# Minibinder edits against a putative anti-sigma-factor antagonist from Megalodesulfovibrio gigas

Target sequence: MVTHRLVMTENIVAATVSALRQAAEQAMDSGATRLQLDLARVQDLDSVGLSVLIGISMSLQRAGGALELYNVRDEVFDIIHSMRLDKHFQVHRFPTERDATSS

Starting binder: NEEEDENETPEERRERKRRLLKILKLLPDMPKQQKERLEEILEAPDEKISQRELKRAEIRILFFAHLEKDDPDLAIELFQ

Predicted complex (target, then binder):
């Protein structure tokens, strides 16, 4: 199992998602079967971005691995969850201030 | 297009709604109850529907359009 990590610096939307697609393809071409995306700076996800994530996830699953999303902010998680894709990706939410009992 | 969506004018918002309604009417495989709910959201006055709610409706419509072409079994599973 070869794991590759990517830190996302752009939102996962049509205008900016091509860099993610290319980086994921390069990682898989280099033998990665597990891809970990750090989404701490990602505030937005649109339909094109979601389709790209699904395509990457399916490719990794065919190789016996997985796509994993880390530090997923509430707004992005709400999109993924409302589409029932939290079962399709391995999603790890960004800890909220309320979960940390800071309210 | 590299800027945030929050700079959308009211006219751009109305045009986005019109475009989405046209797309939605061309999705014959989307369950009728889901289609009707999305139409209700897109036709509601701007005061009743937040920008976040409109974005979620947009994602549902466009994602279904992409998915039914590429993976119709998953489309059925997610939109049942």
């Amino acid at each position: 199992m070869v794991t590759h990590r990517l830190v996302m610096t752009e939102n996962i939307v049509a205008a900016t998602v091509s860099a993610l697609r290319q980086a994921a393809e390069q990682a898989m071409d280099s033998g990665a079967t597990r891809l970990q995306l750090d989404l701490a700076r990602v505030q937005d996800l649109d339909s094109v971005g979601l389709s790209v994530l699904i395509g990457i996830s399916m490719s990794l699953q065919r190789a016996g691995g997985a796509l994993e999303l880390y530090n997923v902010r509430d707004e992005v998680f709400d999109i993924i969850h409302s589409m029932r894709l939290d079962k399709h990706f391995q999603v790890h939410r960004f800890p909220t201030e309320r979960d940390a009992t800071s309210s | 297009n590299e800027e945030e969506d929050e700079n959308e004018t009211p006219e751009e918002r109305r045009e986005r709604k019109r475009r989405l309604l046209k797309i939605l009417k061309l999705l014959p495989d989307m369950p009728k109850q889901q289609k009707e709910r999305l139409e209700e959201i897109l036709e509601a006055p701007d005061e009743k529907i937040s920008q976040r709610e409109l974005k979620r409706a947009e994602i549902r419509i466009l994602f279904f359009a992409h998915l039914e072409k590429d993976d119709p079994d998953l489309a059925i599973e997610l939109f049942q």

All structures and binding effects were computed rather than measured, and the predictions may be mistaken.

## Helix 3 and the amino terminus

In the Asp5Tyr and Arg60Val variant, predicted recognition of the target was poorer than in the parent sequence, here the starting binder. Arg60, on binder helix 3, had hydrogen-bonded to the backbone of target Ser82 and rested against target Met83, whereas loop residue Asp5 had no lasting contact. The variant could not be placed reliably. Valine is short and cannot donate a side-chain hydrogen bond, which may have contributed.

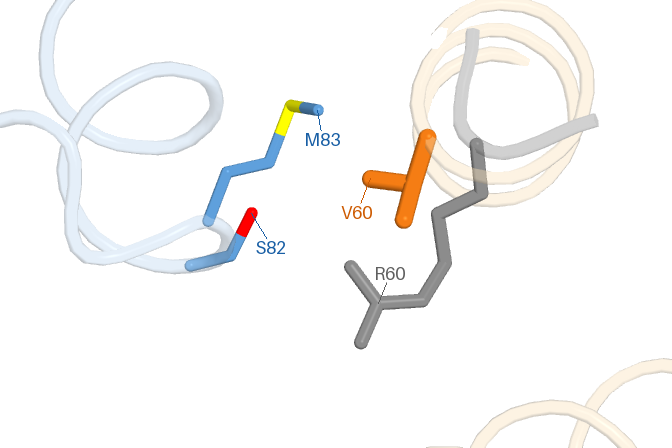
Arg60Val beside target Ser82 and Met83, with the old side chain gray, the new one orange and target residues blue. Here and below, any dashes link polar atoms that lie close in one sampled model; the text follows the consensus of the predictions, so the two can differ.

With Asn1Ser and His66Gln engineered into the binder, the target was predicted to find it a tighter partner. Position 1 made no sustained contact before or after. On helix 3, His66 had grazed target Ser47, Val48 and Ser51, while Gln66 brushed only Ser51. These contacts did not explain the gain. Both edits entered the parent sequence.

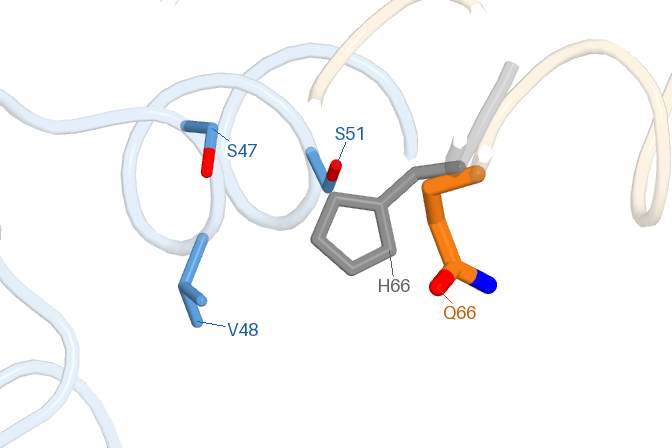
His66Gln with target Ser47, Val48 and Ser51.

## The middle of helix 3

For predicted binding, the combination of Ile59Leu, Phe63Glu and Glu77Asp was strongly detrimental. Ile59 had lain against target Asp46 and Ile79, and Phe63 against target Leu50, Ser51, Ile54, Met83 and Leu85. Glu77, on helix 4, had no regular partner. No dependable binding mode emerged. Placing a carboxylate in the largely hydrophobic site of Phe63 was the likeliest cause, though that edit was not tested alone.

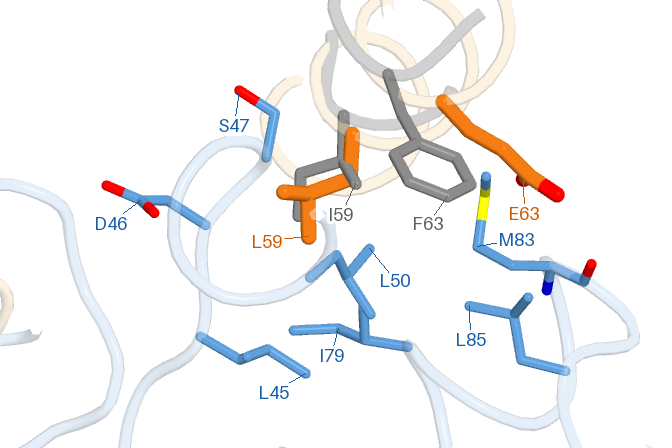
Phe63Glu and Ile59Leu laid onto the earlier pose, with target Leu45, Asp46, Ser47, Leu50, Ile79, Met83 and Leu85.

Incorporating Ile59Asn and Arg60Gln sharply reduced predicted affinity, and the model gave no trustworthy placement. Asparagine put a polar amide where Ile59 had met target Asp46 and Ile79. Glutamine shortened and neutralized the side chain that had reached target Ser82 and Met83. Either change could have weakened the interface.

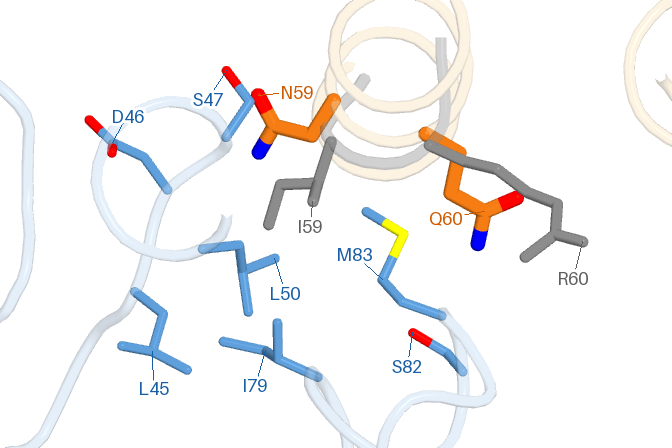
Ile59Asn and Arg60Gln with target Leu45, Asp46, Ser47, Leu50, Ile79, Ser82 and Met83.

In the Arg60Met and Phe79Asp variant, modelled recognition was far poorer than in the parent sequence, with no well-defined complex. Methionine offered a long nonpolar chain but could not replace the hydrogen bond from Arg60 to target Ser82. On binder helix 4, Phe79 had only skimmed target Met83, yet a charge there might also have disturbed the binder's own packing.

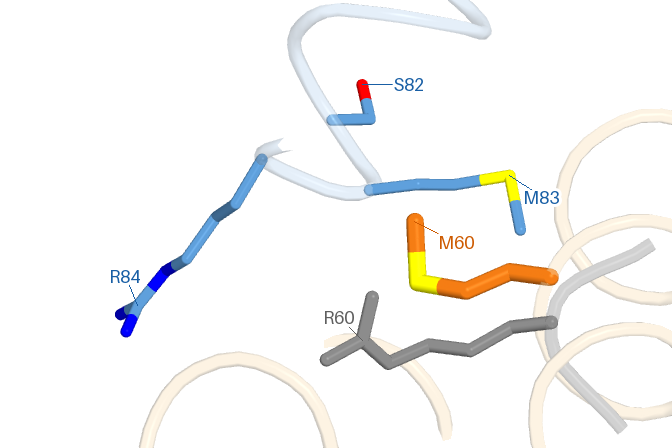
Arg60Met with target Ser82, Met83 and Arg84.

Once Lys25Gly, Arg60Lys and Ile61Val were introduced, the binder was predicted to hold the target more tightly. Positions 25, on helix 1, and 61 stayed out of steady contact. Lys60 still rested on target Met83, although the hydrogen bond to target Ser82 was absent from this model. Lysine retained arginine's positive charge and long aliphatic stem, which may explain why it was tolerated, but the source of the gain was unclear. All three edits were carried forward.

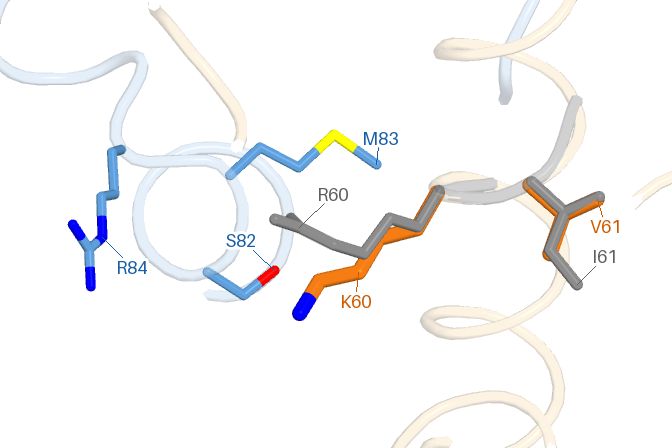
Arg60Lys and Ile61Val with target Ser82, Met83 and Arg84.

## Helix 3 beside target Asp78 and Ile79

As far as predicted binding went, Glu39Lys with Arg56Tyr was roughly neutral. Position 39, on helix 2, did not engage the target in either form. Arg56, which had formed a salt bridge with target Asp78 in the starting binder, by now touched it only lightly. Tyr56 settled against both Asp78 and Ile79 of the target, but the pair brought no net benefit and was not retained.

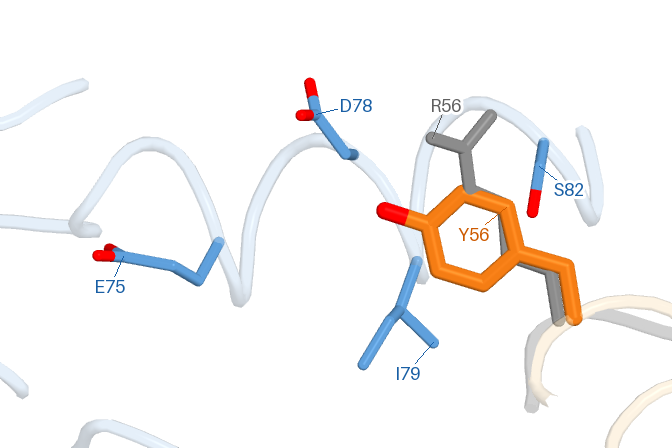
Arg56Tyr with target Glu75, Asp78, Ile79 and Ser82.

Incorporating Arg56Tyr with Leu62Asn raised predicted affinity. The tyrosine again lay on target Asp78 and Ile79, and Asn62, like the leucine before it, just grazed target Ser47. Binder Leu74, on helix 4, also gained a contact with target Ile54. Given the preceding trial, the tyrosine alone could not be credited: Leu62Asn may have helped, or Glu39Lys may have masked a benefit. Arg56Tyr and Leu62Asn joined the parent sequence.

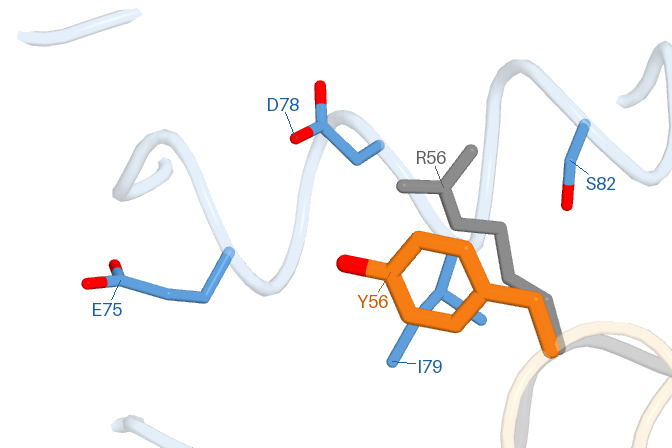
Arg56Tyr shown against target Glu75, Asp78, Ile79 and Ser82.

In the Arg52Leu and Tyr56Phe variant, computed recognition fell far below that of the parent sequence. Arg52 had been in slight contact with target Glu75, which leucine did not maintain. Phe56 still met target Asp78 and Ile79 and added Ser82. Binder Gln66 gained a hydrogen bond to target Ser51, while binder Ile59 lost target Asp46. Removing a positive charge and a hydroxyl beside acidic target residues may have outweighed the added contacts.

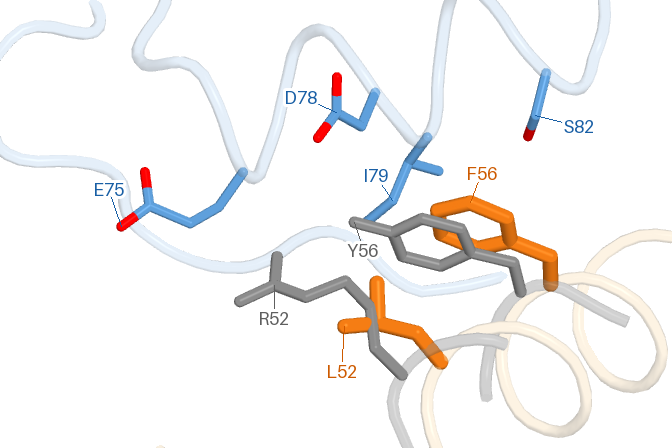
Tyr56Phe and Arg52Leu with target Glu75, Asp78, Ile79 and Ser82.

## The amino-terminal loop and helix 3

With Glu2Asp and Phe63Gly, the binder became a much looser predicted partner and could not be positioned with confidence. Glu2, in the terminal loop, had hydrogen-bonded to the backbone and side chain of target Ser47, close to the like-charged target Asp46. Phe63 had covered target Ser47, Leu50, Ile54 and Leu85. Glycine would leave that hydrophobic surface unfilled and also tends to destabilize helices.

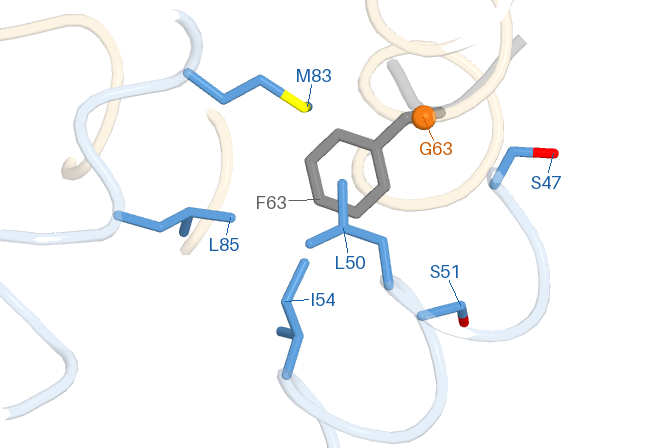
Phe63Gly with target Ser47, Leu50, Ser51, Ile54, Met83 and Leu85.

For modelled binding, Glu2Asp paired with Lys55Arg was about neutral. The shorter Asp2 gave up the hydrogen bonds to target Ser47 and only brushed target Asp46. On helix 3, Arg55 preserved the salt bridge that lysine had made with target Asp44. Since Glu2Asp was tolerated here, Phe63Gly probably caused the preceding loss. The parent sequence stayed unchanged.

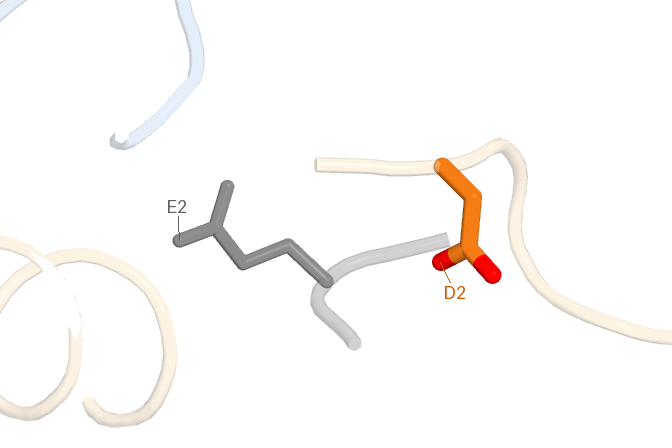
Glu2Asp with the old binder laid onto the new pose, and no target residue near enough to be drawn.

Incorporating Glu2Ala, Arg52Met and Lys60Met greatly lowered expected affinity and left the binding mode unresolved. Alanine could not reproduce the side-chain hydrogen bonding of Glu2 at target Ser47, and Met52 removed the charge near target Glu75. In the parent sequence's model, Lys60 now hydrogen-bonded to the backbone of target Ser82 as well as touching target Met83. Methionine lacked that donor, though the three effects could not be separated.

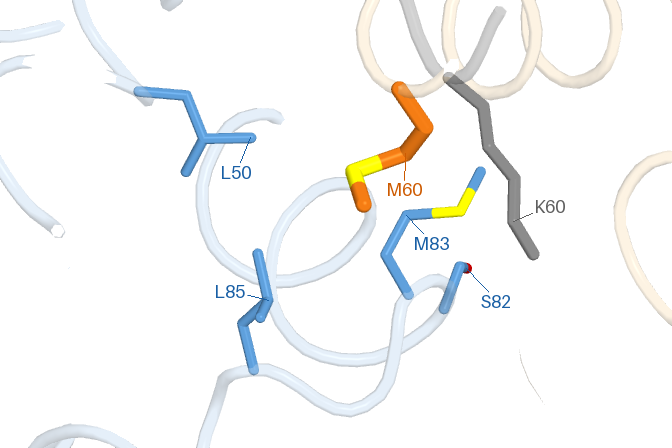
Lys60Met with target Leu50, Ser82, Met83 and Leu85.

## Helices 3 and 4 and the flanking loops

In the Lys60Phe and Leu78Ala variant, predicted recognition was much poorer, and the binder shifted on the target. Phe60 lay on target Met83 and Leu85 without the bond to Ser82. On helix 4, Leu78 had rested on target Leu85, whereas Ala78 met target Met58 and made a backbone hydrogen bond to target His88.

Binder Tyr56, Phe63 and Glu77 gained contacts with target Ser82, Ser51 and Arg62, respectively. However, binder Lys55 lost its salt bridge to target Asp44, and binder Ile59 left target Asp46 and Ser47. The new contacts apparently did not compensate.

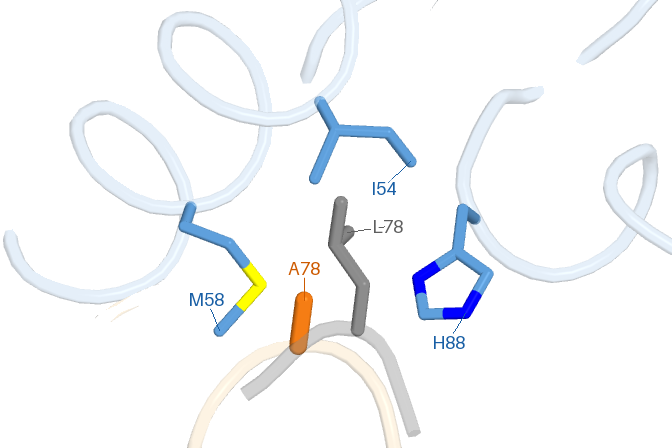
Leu78Ala with target Ile54, Met58 and His88, the old binder laid onto the new pose.

With Arg52Lys and Glu58Ala in place, the target was predicted to find the binder a tighter partner. Lys52 lightly touched target Asp78 instead of Glu75, keeping a positive charge beside this acidic pair. Position 58 had no persistent contact in either form. Alanine may have stabilized helix 3, but the contacts offered no clear explanation. Both edits were kept.

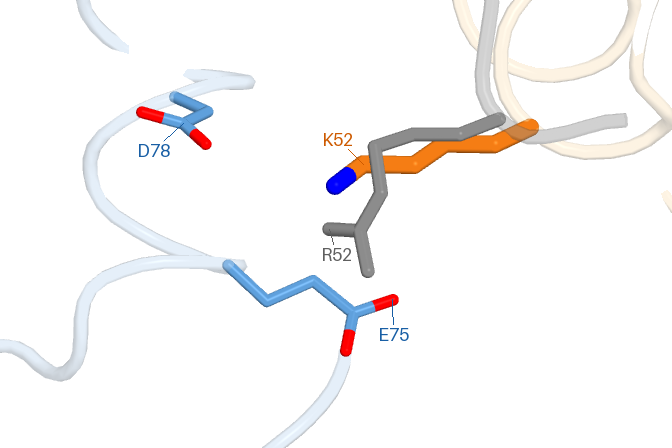
Arg52Lys with target Glu75 and Asp78.

In terms of predicted binding, Asn62Arg, Leu78Ile and Gln80Phe together were detrimental. Position 62 still only skimmed target Ser47. Ile78 kept target Leu85 and added target His88, while Phe80, at the binder's tail, lost the faint contact of glutamine with target Arg84. Binder Ile59 also came away from target Met83, suggesting poorer central packing. None of these edits was adopted.

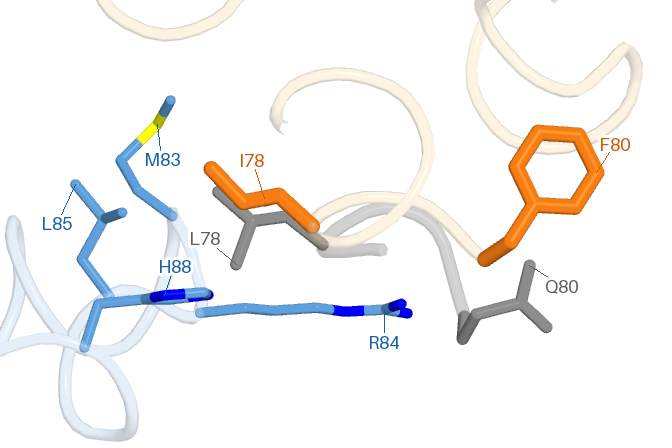
Leu78Ile and Gln80Phe with target Met83, Arg84, Leu85 and His88.

Incorporating the loop edits Glu4Asp and Asp71Asn boosted predicted affinity. Position 4 remained near the like-charged target Asp44, and position 71 still grazed target Met58. Binder Glu2 gained packing against target Asp46. A neutral amide might suit the neighboring methionine better than a carboxylate, but neither edit was isolated. Both were retained.

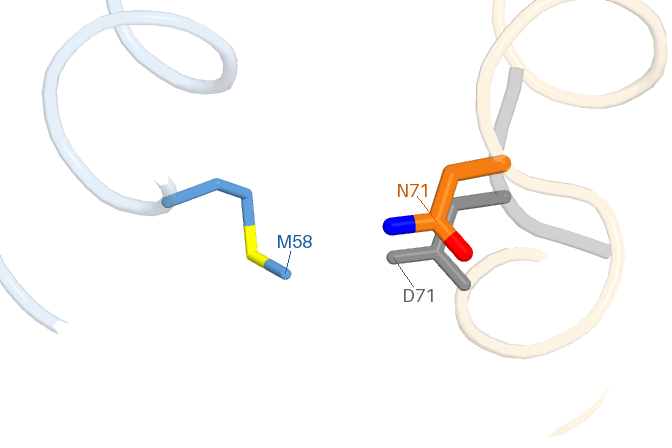
Asp71Asn beside target Met58.

## The complete interface

This variant was the best overall, with a confidently modelled interface and far better predicted binding than the starting binder.

Final binder: SEEDDENETPEERRERKRRLLKILGLLPDMPKQQKERLEEILEAPDEKISQKELKYAAIKVNFFAQLEKDNPDLAIELFQ

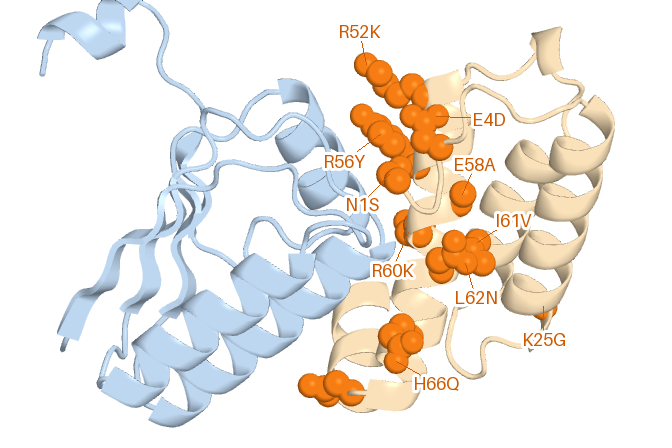
The final complex, with the target pale blue, the binder pale orange and side chains that differ from the start as orange spheres.

The predictions favored a hydrophobic center, with a large aromatic residue at binder position 63 against target Leu50, Ile54 and Leu85, and isoleucine at 59 against target Ile79 and Met83. Binder Leu74 and Leu78 extended this surface over target Ile54, His88 and Leu85.

At the rim, they favored lysine or arginine at binder position 55 for target Asp44, at 60 for target Ser82 and Met83, and at 52 near target Glu75 and Asp78. Tyrosine at 56 suited target Asp78 and Ile79, and the binder's polar amino terminus lay along target Asp46 and Ser47.

The changes to avoid, all inferred from combined edits, were glycine or an acid at binder position 63, a polar residue at 59, and loss of the positive charge at 52 or 60. Extra contacts did not improve predicted binding when they displaced Ile59 or broke the salt bridge from Lys55.